A valine on a helix of Vsr, the DNA mismatch endonuclease of Peteryoungia ipomoeae, sat at the heart of the target site, with a strand and an acidic stretch near the C-terminus close by. The binder was a helical, 65-residue minibinder. All structures and binding effects described here were computed, and none was measured.

Target sequence: MRANVHKDTKPELEVRSFLHKNGYRYRLHYSRLPGKPDIVFPSRKKLIDVRGCFWHDHRCARHSRLPKARSHFWTEKLRANSERDHRNEQLWVAAGWTFQIVWECELKDKKAELERSLIDFLKDNPA

Starting binder: QLTVEEQKEILRQLVVKIENSNNKTRIRRLLKVAIRSEEKLKKSGVPLREIEERLERAERKLEAQ

Structure prediction before any mutation:
Amino acid sequence: MRANVHKDTKPELEVRSFLHKNGYRYRLHYSRLPGKPDIVFPSRKKLIDVRGCFWHDHRCARHSRLPKARSHFWTEKLRANSERDHRNEQLWVAAGWTFQIVWECELKDKKAELERSLIDFLKDNPA
Amino acid sequence: QLTVEEQKEILRQLVVKIENSNNKTRIRRLLKVAIRSEEKLKKSGVPLREIEERLERAERKLEAQ
Repeated sequence: MRANVHKDTKPELEVRSFLHKNGYRYRLHYSRLPGKPDIVFPSRKKLIDVRGCFWHDHRCARHSRLPKARSHFWTEKLRANSERDHRNEQLWVAAGWTFQIVWECELKDKKAELERSLIDFLKDNPA
Repeated sequence: QLTVEEQKEILRQLVVKIENSNNKTRIRRLLKVAIRSEEKLKKSGVPLREIEERLERAERKLEAQ
């Protein structure tokens, strides 16, 4: 795996390490999906998207307010990010994929619960 | 660049997938996308009363266990 500052965030690496330890093999550089999620299981048509709470406007206990400086800029930037995220999710559904979003706050505050949900997600057979 | 009609069709697909699932965790994930899609379409003036009722039913079934 090649290190890249924009691709190898700490939360993303934590999720990938967990999956690897549990024997799950994901694709790197899978570019056929909108949003280009890094954790993709093409044979299962499943993906996991790991998101930072601030950048993706996750309303959680850790991120309930915008920075006051340049608040109009941040409001518009985060709204655009959130809208792009939603559009990608709609496109994933339309293409027949199932997905799970992993928030960085879940890795910090609910790690054991998150890890169980990831295993359940990957074992789930909706067909 | 999803059109309103494309968004509405995806929402219909989501509602059907939710109604056909008995996996609570999968239903919760799908509901998050469906509810947001419904809210956006309603703000655009799209009438969605049937879909809204179906999503509310799905939420109540999750609560009832």

In the text, positions up to 65 are the binder's and higher ones, including that valine, V93, are the target's. Each trial was compared with the parent sequence, meaning the best design up to that point.

## Trial 1

L14F/R36P/S37V changed L14, which rested on target V93, R36, which hydrogen-bonded to S82, and S37, which grazed H86 and Q90. The variant scored far below the starting design. It could not be placed reliably on the target, perhaps because proline both removed the hydrogen bonding and disturbed the binder's second helix.

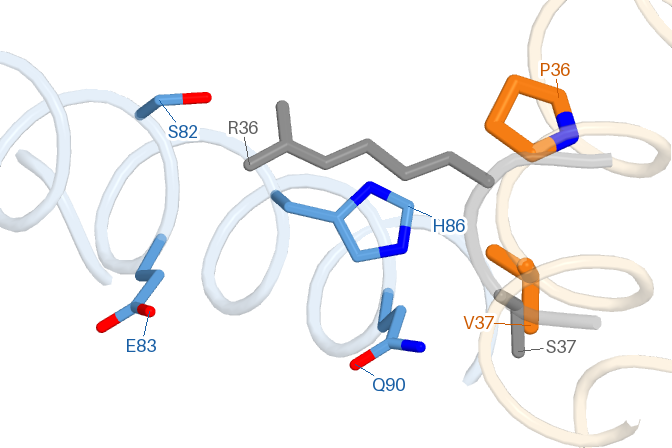
R36P/S37V near target S82, H86 and Q90, with old side chains gray, new ones orange and target residues blue. Here and below, any dashes link polar atoms that lie close in one sampled model; the text counts only contacts that most of the models share.

## Trial 2

L2F/L14N/V33S replaced hydrophobic side chains that met R87, Q90 and L91 (L2), V93 (L14) and F99 (V33). Computed binding went down sharply, and no dependable pose emerged. Asparagine and serine were probably too polar to cover V93 and F99.

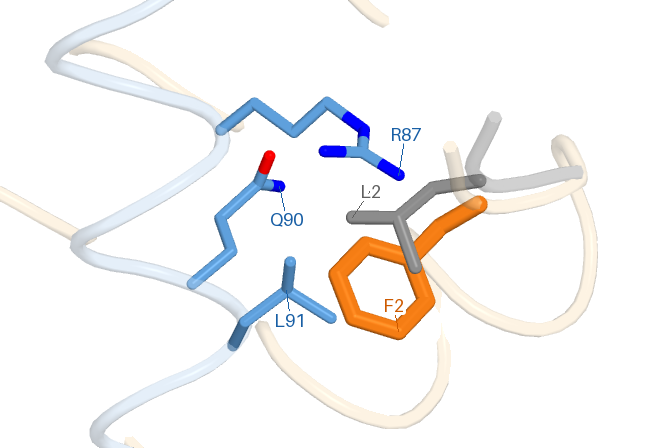
L2F laid onto the parent's pose, beside target R87, Q90 and L91.

## Trial 3

Q1E/L2D/K17N altered L2 and the light contacts of Q1 with R87 and K17 with V93. This design ranked much lower, with its placement uncertain. Acidic residues might have complemented R87, but aspartate was likely a poor partner for L91.

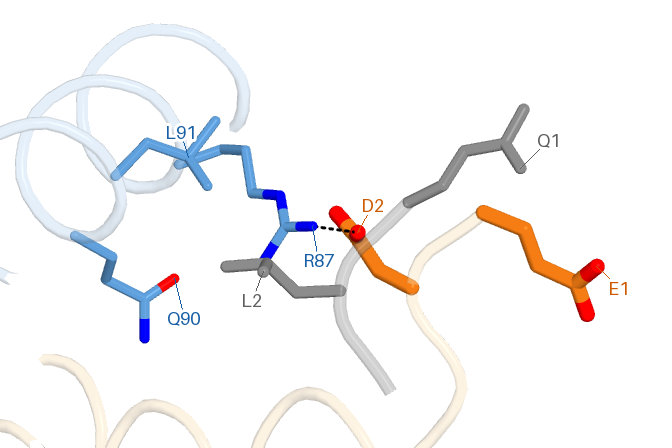
Q1E/L2D with target R87, Q90 and L91.

## Trial 4

In K17M/E39R, the lysine had only brushed V93, and the glutamate had no consistent target contact. The variant was predicted to bind better and became the parent sequence. M17 still only brushed V93 and R39 found no lasting partner, so the contacts did not explain the gain.

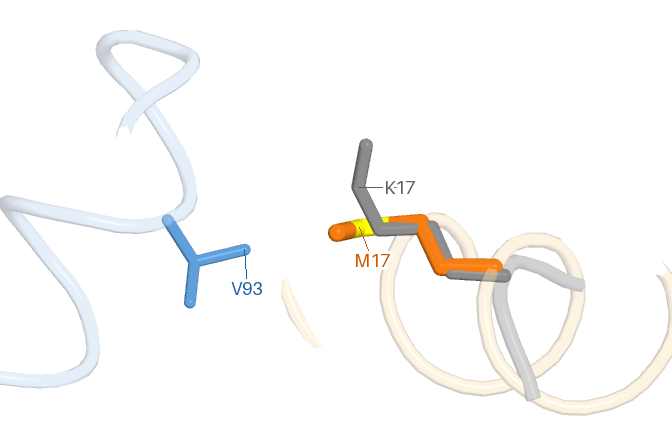
K17M beside target V93.

## Trial 5

L2E/I10S/V33K replaced L2 along with I10, which lay across Q90, V93 and A94, and V33, which now leaned on E89. It scored far below the parent sequence, without a reliable pose. Lost hydrophobic packing plausibly outweighed any attraction between K33 and E89.

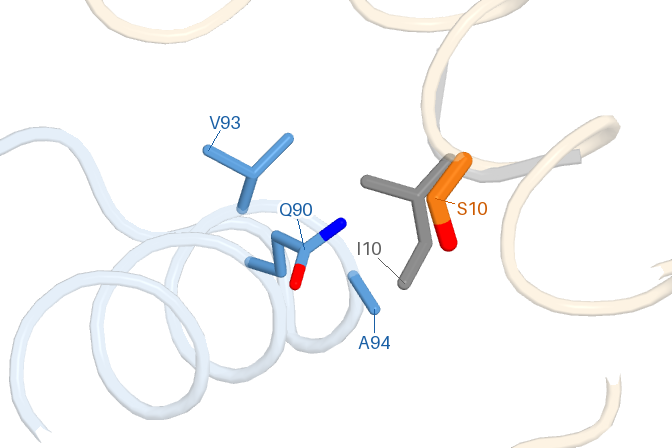
I10S laid onto the parent's pose, with target Q90, V93 and A94.

## Trial 6

T25N/K40E/A58S reversed the charge of K40, which formed a salt bridge with E83, and changed two residues without steady contacts. Computed binding went up, and all three swaps were carried forward. N25 hydrogen-bonded to D120, while E40 merely skimmed H86. The new bond may have more than repaid the lost salt bridge, although no swap was tested alone.

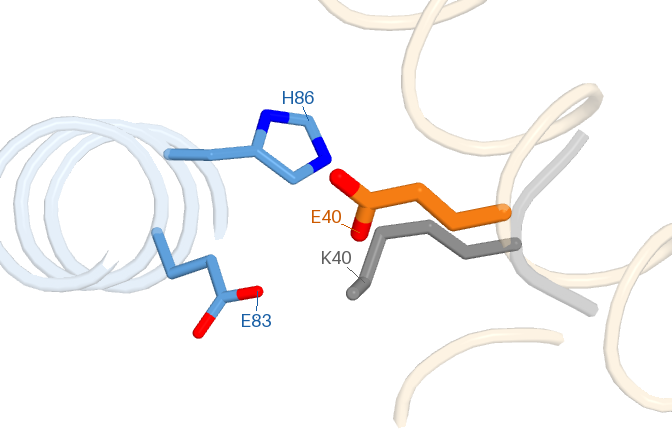
K40E with target E83 and H86.

## Trial 7

M17L/R29W/R36Q changed M17, at the edge of V93, and two arginines. R29 had bonded to the F99 backbone and lain against Q100 and F121, while R36 had bonded to S82. The swaps were expected to reduce affinity greatly. W29 lay against I101 and W103 instead, Q36 kept only the H86 contact, and S37 gained a hydrogen bond to H86. These apparently could not replace the arginines' bonds.

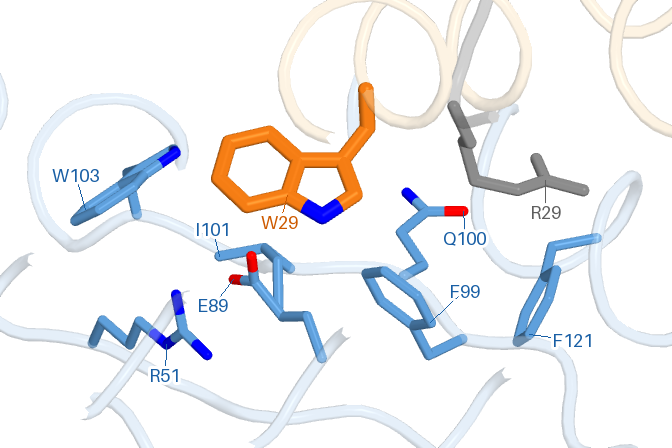
R29W among target F99, Q100, I101, W103 and F121.

## Trial 8

Q7E/S37N involved residues in glancing contact with Q90 and, for S37, H86. The design ranked far lower and had no trustworthy pose. Such faint contacts offered little explanation, though the added charge or bulk may have fitted poorly against the target helix.

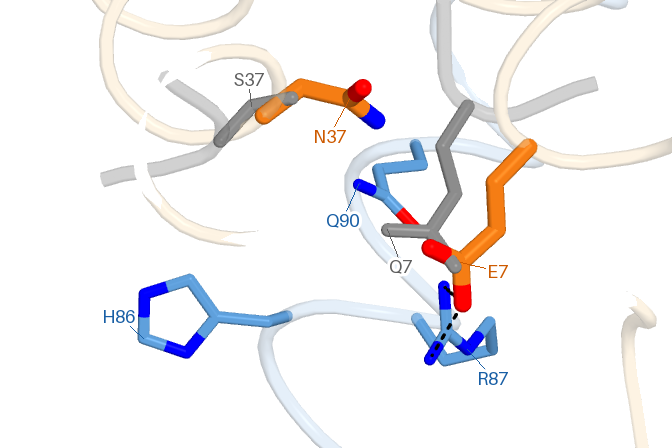
Q7E/S37N near target H86, R87 and Q90.

## Trial 9

L14I/N25Y swapped the leucine on V93 and the asparagine bonded to D120. The result was predicted to bind worse. I14 still met V93, but Y25 made no regular contact, which suggested that the D120 bond mattered.

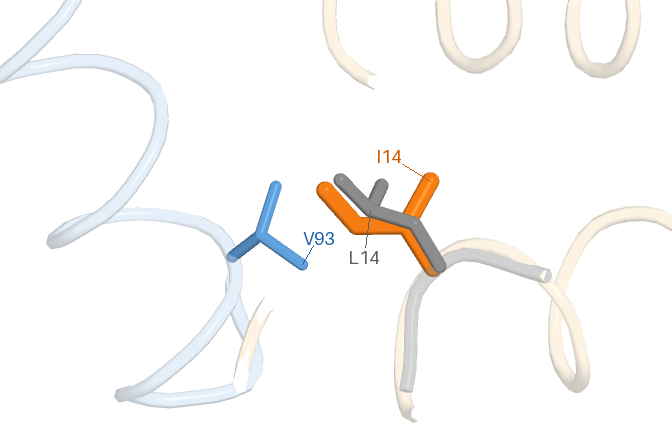
L14I against target V93.

## Trial 10

M17P/R26A replaced M17, beside V93, and R26, which formed a salt bridge with D124 and rested on P126. It scored below the parent sequence. Both new residues touched A127 instead, P17 only faintly. The missing salt bridge, a proline in the binder's first helix, or both could have been responsible.

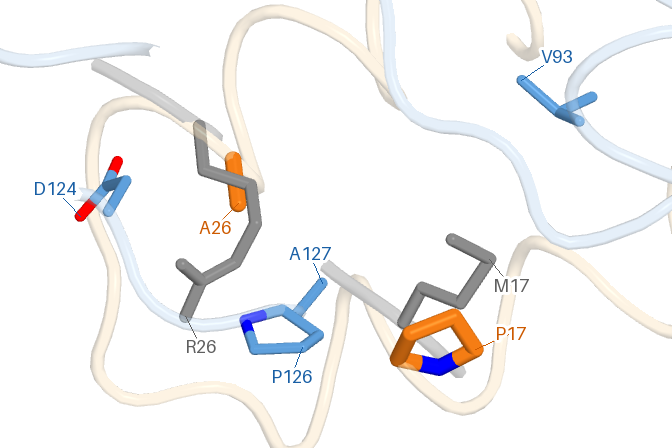
M17P/R26A with target V93, D124, P126 and A127.

## Trial 11

L14R/N25D/R36K changed the partners of V93, D120 and S82, respectively. Computed binding fell steeply, leaving the pose uncertain. Each swap had a possible cost: arginine put charge against a valine, aspartate faced another acid, and lysine lacked arginine's spread of hydrogen-bond donors.

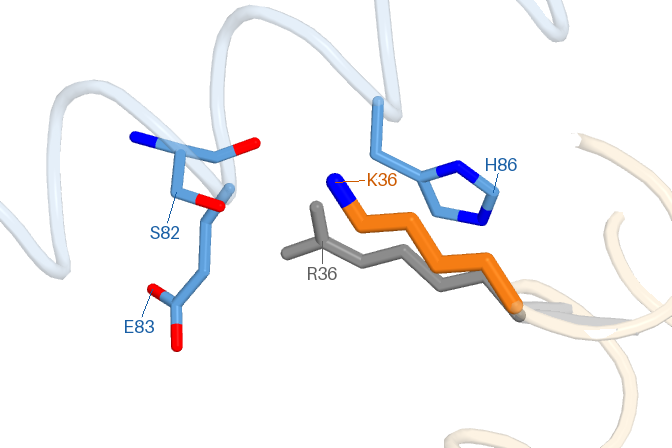
R36K laid onto the parent's pose, near target S82, E83 and H86.

## Trial 12

Before L2H/V33I, L2 had sat against Q90 and L91, and V33 against E89 and F99. The variant ranked much lower. H2 kept the same neighbours and I33 retained F99 but not E89, a modest change that did not account for so large a drop.

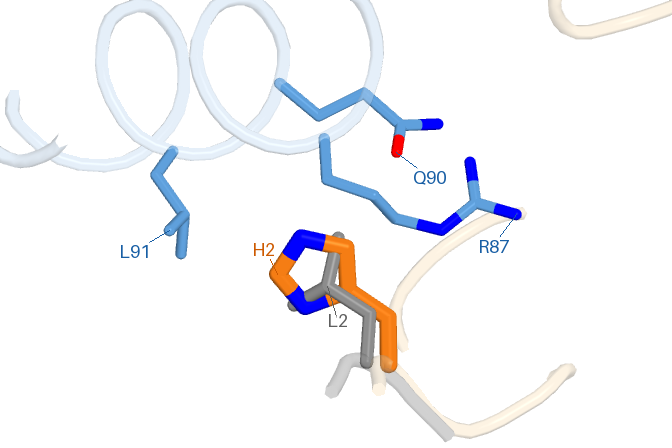
L2H beside target R87, Q90 and L91.

## Trial 13

L14D/R36L/E40Q altered the packing on V93, the bonding to S82 and a slight contact with H86. It was predicted to bind far worse, and no convincing pose was found. Aspartate was probably unwelcome against valine, and a leucine side chain could not hydrogen-bond to S82.

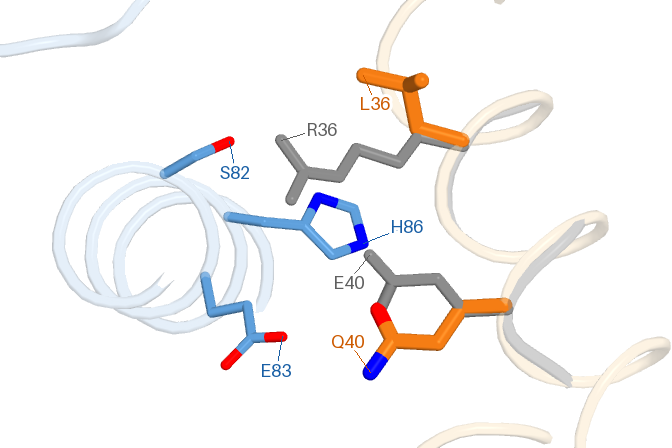
R36L/E40Q laid onto the parent's pose, with target S82, E83 and H86.

## Trial 14

Q1Y/Q13F/R26Y put aromatic rings in place of Q1, near R87, Q13, bonded to the V93 backbone, and R26, paired with D124. The design scored far below the parent sequence. Y1 had no stable contact, F13 met A94, and Y26 met T98 and P126. Despite added contacts from R29, L30 and V33, the new packing seemed a poor trade for the lost polar bonds.

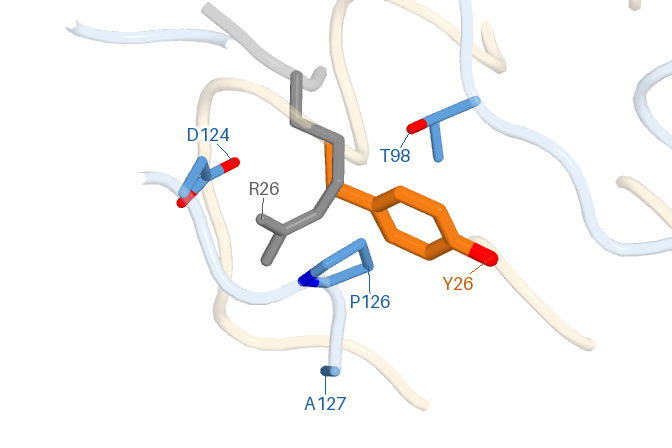
R26Y with target T98, D124 and P126.

## Trial 15

L14I/N23D/R29Q changed L14 on V93 and the residues hydrogen-bonded to D124 (N23) and the F99 backbone (R29). These swaps were expected to reduce affinity. The binder shifted: D23 bonded to S117, Q29 to the I101 backbone and N25 to E113, while R26 lost D124 and P126. Repulsion between D23 and D124 may have driven the move.

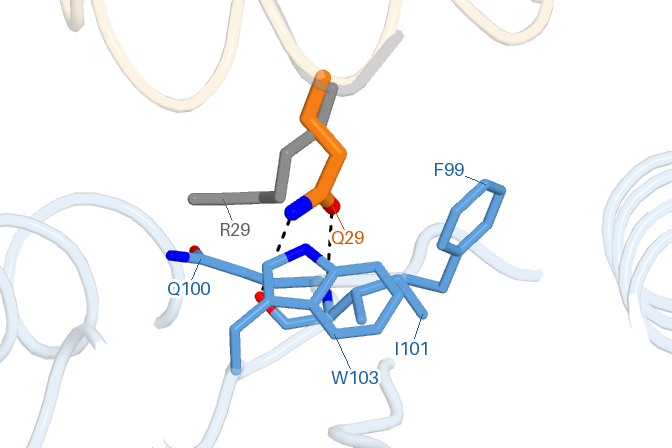
R29Q, with the old binder laid onto the new pose, near target F99, Q100 and I101.

## Trial 16

L2N/Q7L/I10Y changed residues gathered around Q90, of which L2 also reached L91 and I10 covered V93 and A94. Computed binding dropped a long way, with no reliable placement. Tyrosine may have been too large for its space, and asparagine too polar for L91.

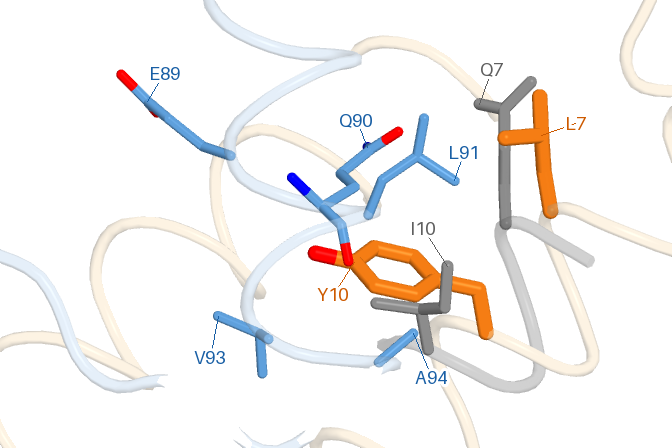
Q7L/I10Y with target Q90, L91, V93 and A94.

## The best design

The design from trial 6, carrying K17M/T25N/E39R/K40E/A58S, was the best overall. It ranked far higher than the starting binder, and its interface was modelled with confidence.

Final binder: QLTVEEQKEILRQLVVMIENSNNKNRIRRLLKVAIRSERELKKSGVPLREIEERLERSERKLEAQ

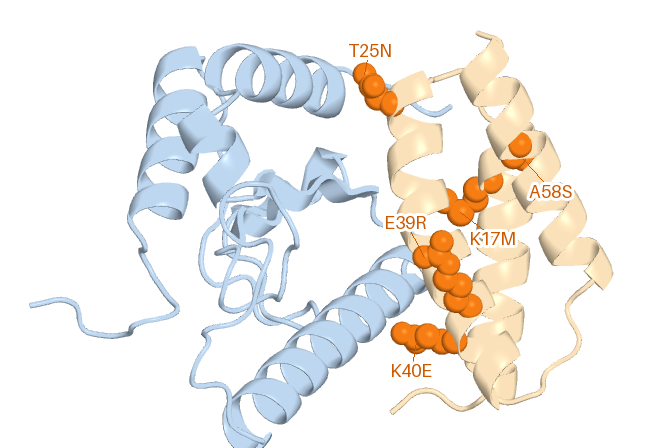
The final complex, with the target pale blue, the binder pale orange and side chains that differ from the start as orange spheres.

## What the target wanted

The predictions favored aliphatic side chains on the nonpolar parts of the site: binder L2 against target L91, I10 and L14 over V93, and V33 on F99. Around these they favored hydrogen-bond donors, with R36 at S82, Q13 and R29 at the backbones of V93 and F99, and N23, N25 and R26 facing the acidic D120 and D124.

Because swaps always came in groups, the lesson for any one position remained an inference. Lower-ranked designs argued against polar, charged or aromatic replacements at the aliphatic positions, acids facing D120 or D124, prolines within helices, and giving up R26, R29 or R36, even in exchange for new packing.